The starting design is an antibody Fv modelled against a response regulatory domain-containing protein from the PVC group of bacteria. It sits on a largely helical surface, with heavy chain (HC) loops covering nonpolar side chains and light chain (LC) loops meeting charged ones. All structures and binding changes here come from computation, and none has been checked by experiment.

Target: MILIVDDDKLVVRSITRVLKKDFTIQTASDGVEAFEYLKSPDCKCMILDIKMPRINGIELLMLMQAEGIKLPVIVMAGFSDFTAKELKAFPNVVQFFQKPFEIEDMLEVVKKCTSN

Starting design: VH: EVQLVESGGGLVQPGGSLRLSCAASGFTLGKYIIHWVRQAPGKGLEWVASIQPQFGLKSYADSVKGRFTISADTSKNTAYLQMNSLRAEDTAVYYCARLIFSIRPGLFHLAGADYWGQGTLVTVSS VL: DIQMTQSPSSLSASVGDRVTITCRASQSDSYRFAWYQQKPGKAPKLLIYSADILQSGVPSRFSGSRSGTDFTLTISSLQPEDFATYYCQQANSFFSMTFGQGTKVEIK

Here is the predicted structure of the unmutated complex.
Amino acid sequence: MILIVDDDKLVVRSITRVLKKDFTIQTASDGVEAFEYLKSPDCKCMILDIKMPRINGIELLMLMQAEGIKLPVIVMAGFSDFTAKELKAFPNVVQFFQKPFEIEDMLEVVKKCTSN
Amino acid sequence: EVQLVESGGGLVQPGGSLRLSCAASGFTLGKYIIHWVRQAPGKGLEWVASIQPQFGLKSYADSVKGRFTISADTSKNTAYLQMNSLRAEDTAVYYCARLIFSIRPGLFHLAGADYWGQGTLVTVSS
Amino acid sequence: DIQMTQSPSSLSASVGDRVTITCRASQSDSYRFAWYQQKPGKAPKLLIYSADILQSGVPSRFSGSRSGTDFTLTISSLQPEDFATYYCQQANSFFSMTFGQGTKVEIK
């Protein structure tokens, strides 16, 4: 299962359309909803938007570290949200995509994260 | 035992500078978010700045952006607030405080600040 | 930006009274909402977090609730040590705090 966490329904729909051909998809619109699925043993990777309502993506990454959740995370962020240096500080973050990005590039990273 | 101790306050002229320290003990400062909160005499609480040292994440109130710089030295378990271009309205007791995360299954609990120092007084006066 | 209106700004009460303090916030998000107590010359003390969860060591006479964007701190039976100033706090992230103006609870 691939967890997609973004409050932008168009982004979620676009990514889901490409990934559902190869993967089981679960979606969440914020960090609170996402945390429910992070505990599932079937969750293999998370695609995470940094800007979200309630619990944002940075806060979710910090909570994951505090709880010892080691799930691979692919981060999506808008222009000027965060730098590569800031993202390298999060050990679970395996890749970063600045919006807009090519979904096929993300698919290759997802395949790599789940091929273990 | 968790403790936060502020120091470095004092009297300074307008346009001057001071550096405040927040020494932490009983926990690893770099793993937490540390806030600076100030209180002018007879006034309420005002958030100033935040840092998460492990991730290098910082935030500032609009009233201090460009004048104040928050930092930390994890080897000394200490956070700092460098205050430049000080003004009379910066006169306050400055507290440092630790943000606690509280998590339950199915629900995030964000606590406010669970530990505060005793504060250090900054007076900006000619 | 978060806007908070705390009321009343002050109140007088007797030991044993039920005291209610309210904050109207610009957002209904309860998990980033907290109540603090501050006595003169002392640092603030966390009473309640996530709008209604009592901090460890805080007496059970303190409680919090939410209805939409209205947040309430209740002291069910005021004690002598409860005469203090109370602040609400909300934030839209871990990296900021917005405080209400405060409510001073004084002895009648």

Numbering is sequential along each chain, and residues without an HC or LC label belong to the target. In CDR-H3, HC F101, I103, F108 and L110 cover a hydrophobic patch formed by V32, F35, I55, M62 and L63. In CDR-H2, HC F55 and L57 reach toward A89, F90, F82 and E86. LC R32 and LC F94 both engage E59. Each mutant is compared with the reference, the best design so far.

What happens with HC I103L, HC P105M and LC F94D?

Prediction: The combination is deleterious. In the reference, HC I103 lies against F35, L63 and E67, while LC F94 packs on E59, M62 and L63. The mutant cannot be placed reliably, but aspartate at LC 94 would remove a ring and bring negative charge close to E59, a plausible cause.

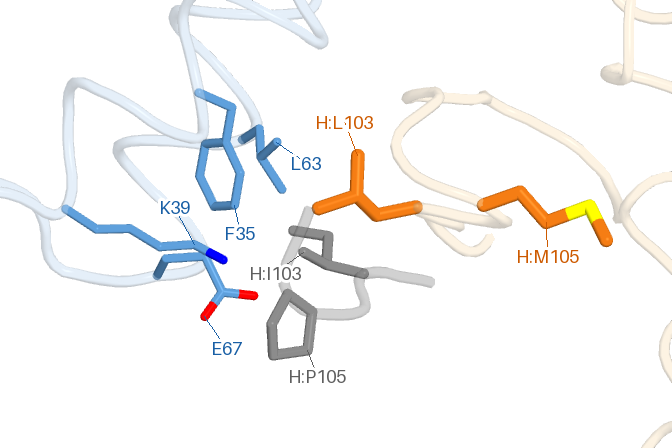
HC I103L and P105M near target F35, L63 and E67, with old side chains gray, new ones orange and target residues blue. The close-ups each come from a single predicted structure, whose polar contacts are dashed; the text goes by what most predictions agree on, which may be fewer bonds.

How do HC F55Q, HC I103T and LC D29S fare?

Prediction: Affinity is expected to fall. HC F55 normally rests on M62, Q65, A89 and F90, whereas LC D29 only grazes R54. The new contacts are uncertain, though making both HC 55 and HC 103 smaller and more polar probably weakens hydrophobic packing.

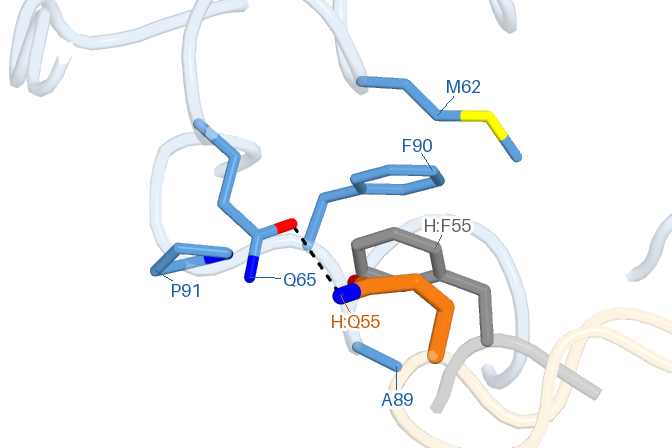
HC F55Q with target M62, Q65, A89 and F90.

What about HC I103M, HC F108Y and LC D29N?

Prediction: These mutations are tolerated, with no clear gain. HC Y108 loses the hold that phenylalanine has on V32, F35, I55 and L63, but HC M103 now touches all four while leaving E67. The flexible methionine may be compensating. LC N29 makes no lasting contact.

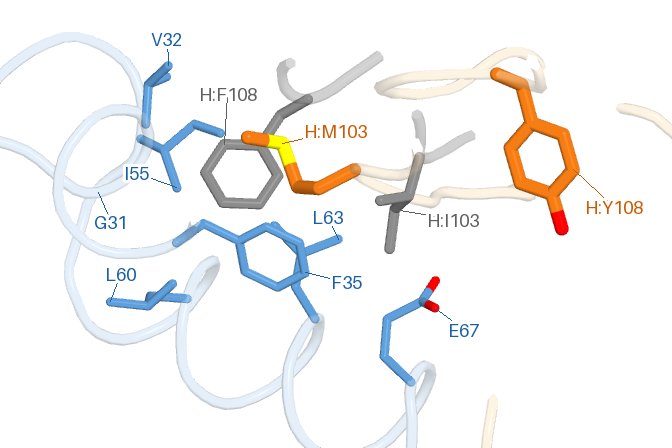
HC I103M and F108Y with target V32, F35, I55 and L63.

Do HC Q54W, HC F55Y and LC D29G change the picture?

Prediction: The effect is neutral. HC W54 gives up a hydrogen bond to Q65, HC Y55 keeps only A89 and F90, and LC G29 no longer brushes R54. Meanwhile HC Q52 gains contact with M62, perhaps offsetting those losses.

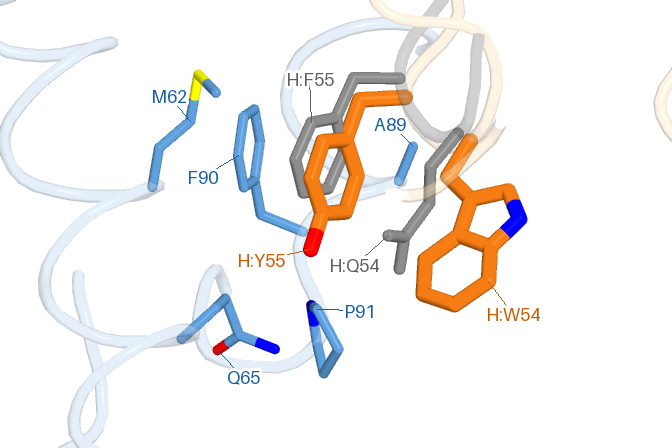
HC Q54W and F55Y with target M62, Q65, A89 and F90.

What follows from HC I103L, HC G106S, LC R32D and LC F95G?

Prediction: The modelled interaction gets much weaker. In the reference, LC R32 forms a salt bridge with E59 and a hydrogen bond to the R54 backbone, so aspartate could turn attraction into repulsion. LC F95G also removes a ring near I58 and M62. With no dependable pose, these causes cannot be separated.

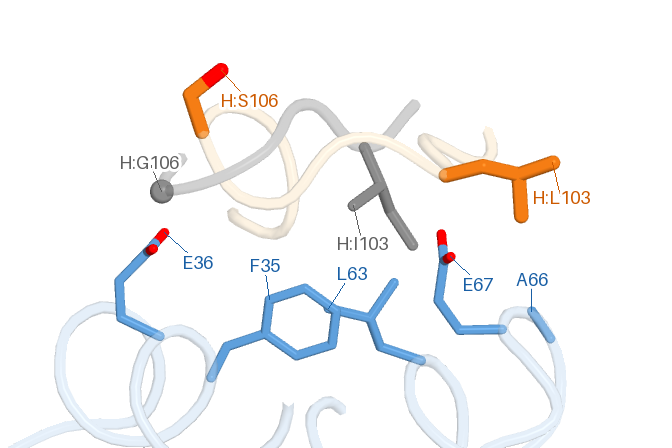
HC I103L and G106S with target F35, L63, A66 and E67.

How does the interface respond to HC L57N, HC F108Y and LC F94Y?

Prediction: The set is damaging, and the binding geometry becomes uncertain. HC L57 ordinarily packs against F82 and E86, and both phenylalanines touch L63. All three replacements add polar groups, which are costly to bury without a partner. HC F108Y is tolerated in an earlier combination, so it need not be the cause.

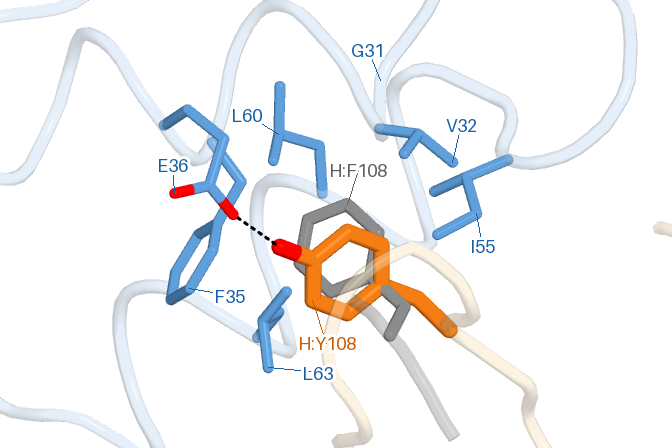
HC F108Y with target V32, F35, I55 and L63.

What is the effect of HC F101P, HC I103W, HC F108V and LC S93A?

Prediction: Together they are expected to reduce affinity. The rings covering M62 and L63 (HC 101) and V32, F35, I55 and L63 (HC 108) both disappear, and proline constrains the backbone. Tryptophan at HC 103 apparently cannot make up for this, although no trustworthy pose shows why.

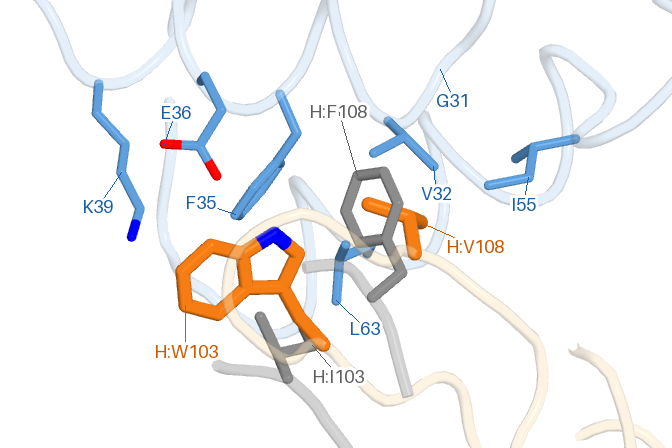
HC I103W and F108V with target V32, F35, I55 and L63.

Where do HC K58I, F101Y, I103L and R104T lead?

Prediction: The change is beneficial, and this mutant becomes the reference. HC Y101 preserves the aromatic packing on M62 and L63. HC L103 leaves L63, keeps F35 and E67, and adds a backbone hydrogen bond to E67. That bond may help, but HC I103L also appears in two weaker mutants. HC 58 and 104 have no stable target contact before or after, so any contribution from them is probably indirect.

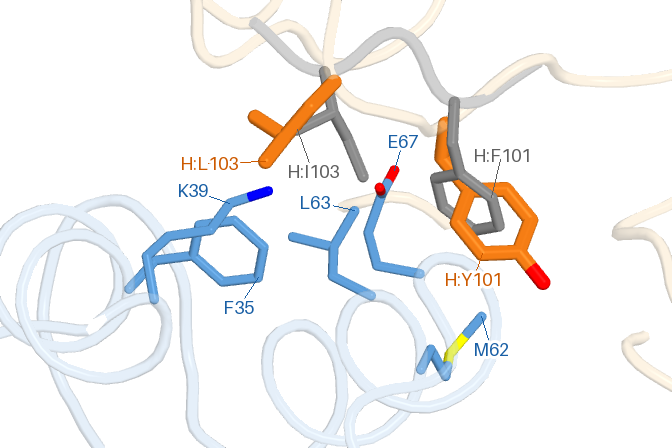
HC F101Y and I103L with target F35, M62, L63 and E67.

What do HC Y101T, HC L103F and LC Y31R do?

Prediction: They are strongly deleterious. The mutant's position is unresolved, but threonine is probably too short to replace the HC Y101 ring on M62 and L63. LC Y31R also trades a ring that touches V32 for a positive charge near R54.

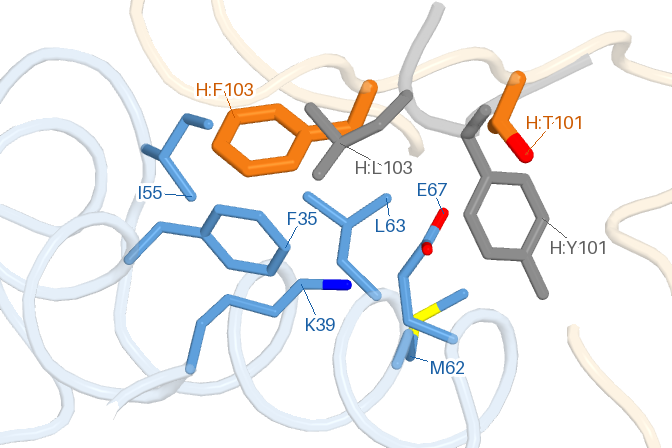
HC Y101T and L103F with target F35, M62, L63 and E67.

And if HC L103F comes with HC A111G and G112Y?

Prediction: Affinity is expected to rise, and all three mutations carry forward. HC F103 still packs on F35 and E67, though the backbone hydrogen bond is gone. Neither HC 111 nor HC 112 holds the target, yet new contacts appear elsewhere: HC L110 with L63, HC L57 with E86, and a hydrogen bond from LC Y31 to R54. A subtle reshaping of CDR-H3 could be responsible.

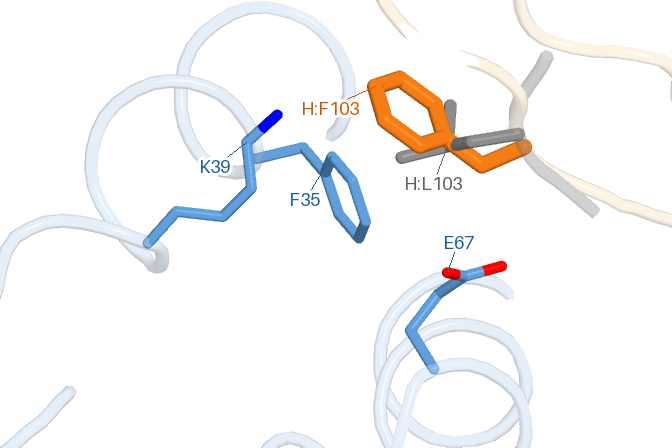
HC L103F with target F35, K39 and E67.

How do HC S102I, LC Y31S, LC R32S and LC F94L compare?

Prediction: The modelled interaction weakens sharply, with no convincing placement. Serines are likely too short to keep the hydrogen bonds of LC Y31 and LC R32 to R54, and the salt bridge to E59 loses its positive partner. Leucine at LC 94 stays hydrophobic but offers less surface to E59, M62 and L63.

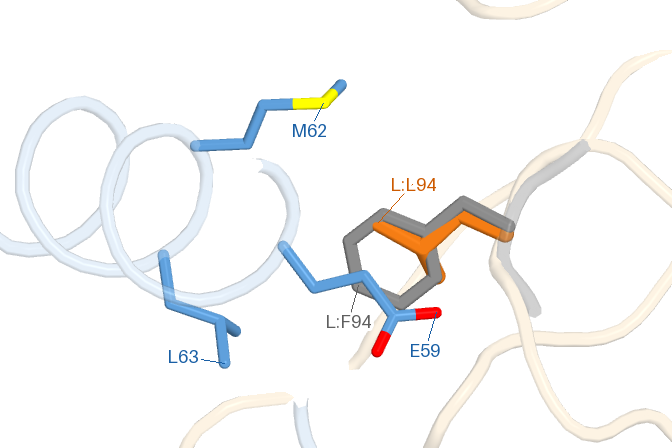
LC F94L, overlaid on the reference pose, with target E59, M62 and L63.

What comes of HC L57F, HC Y101S and LC F94H?

Prediction: This combination is severely damaging. HC Y101 and LC F94 both cover M62 and L63 in the reference, and smaller, polar replacements probably do so poorly. Phenylalanine at HC 57 might also crowd E86 and F90, but the mutant's contacts cannot be established.

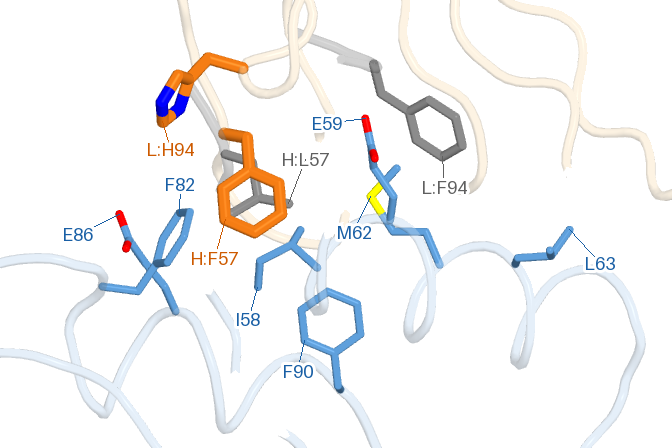
HC L57F and LC F94H with target E59, M62, L63, E86 and F90.

What about HC F55Y, L57V and F103I together?

Prediction: They are highly advantageous, giving a new reference. HC I103, the starting residue, regains L63 alongside F35 and E67, while HC F108 lets go of L63. HC Y55 keeps M62, A89 and F90 but loses Q65. HC V57 withdraws from E86 and F90 and only skims target I58. Branched isoleucine may fit the patch better, and valine may ease crowding, but the contacts alone do not explain so large a gain.

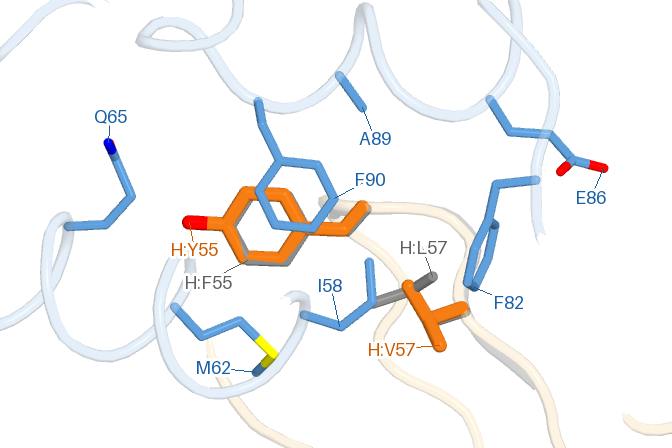
HC F55Y and L57V with target I58, M62, E86, A89 and F90.

How does the design take HC Y55S, HC L110V and LC S93N?

Prediction: A large drop in affinity is expected. No reliable pose emerges, but serine can hardly span M62, A89 and F90 as HC Y55 does, and valine may fall short of I55 and L63, which HC L110 reaches. LC S93 has only marginal contact with N56 and E59 to lose.

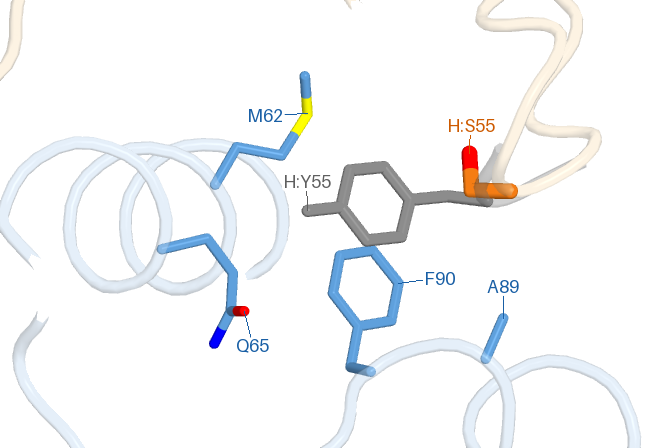
HC Y55S, superimposed on the reference pose, with target M62, Q65, A89 and F90.

What happens with HC I103F, LC D29F and LC R32H?

Prediction: The modelled interaction becomes far weaker, and its geometry is unclear. In this reference, LC D29 pairs with R54 and LC R32 with E59. Phenylalanine and a mostly uncharged histidine would forfeit both salt bridges. HC F103 features in an earlier reference, which points more toward the LC mutations without isolating them.

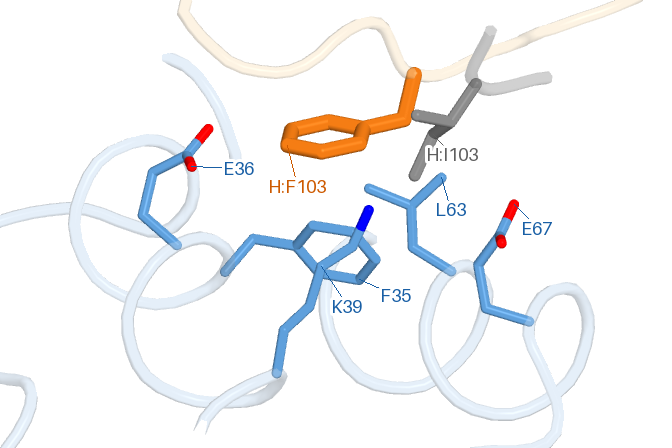
HC I103F with target F35, L63 and E67.

The best design overall carries HC F55Y, L57V, K58I, F101Y, R104T, A111G and G112Y, with HC 103 back at isoleucine and the LC unchanged. It is predicted to bind far better than the start, with moderate confidence in the modelled interface.

Final design: VH: EVQLVESGGGLVQPGGSLRLSCAASGFTLGKYIIHWVRQAPGKGLEWVASIQPQYGVISYADSVKGRFTISADTSKNTAYLQMNSLRAEDTAVYYCARLIYSITPGLFHLGYADYWGQGTLVTVSS VL: DIQMTQSPSSLSASVGDRVTITCRASQSDSYRFAWYQQKPGKAPKLLIYSADILQSGVPSRFSGSRSGTDFTLTISSLQPEDFATYYCQQANSFFSMTFGQGTKVEIK

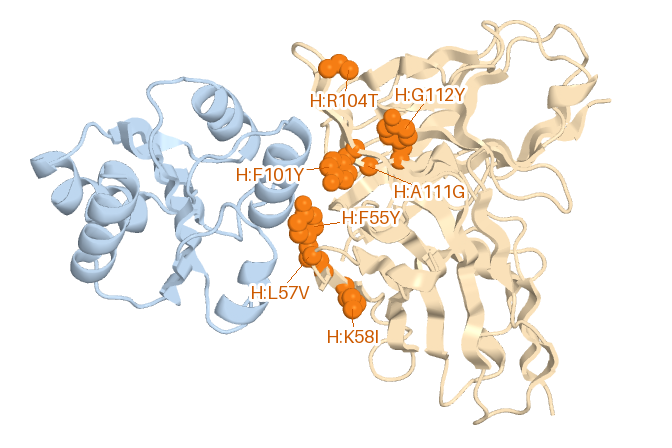
The final complex, with the target pale blue, the binder pale orange and side chains that differ from the start as orange spheres.

For this target, the predictions favor broad hydrophobic cover of V32, F35, I55, M62 and L63. That means aromatic rings at HC 101 and LC 94, phenylalanine at HC 108, leucine at HC 110, and a nonpolar residue at HC 103, where isoleucine features in the best design but several shapes fit. Toward A89 and F90, they favor an aromatic at HC 55, with a small valine acceptable at HC 57.

At the charged edge, they favor LC R32 facing E59, with LC Y31 and the more dispensable LC D29 facing R54. The changes to avoid are small or polar replacements for the rings at HC 55, HC 101 and LC 94, loss of the positive charge at LC 32, and acidic residues near E59. Because every mutant combines several mutations, these preferences are inferred from patterns, and no single substitution is tested alone.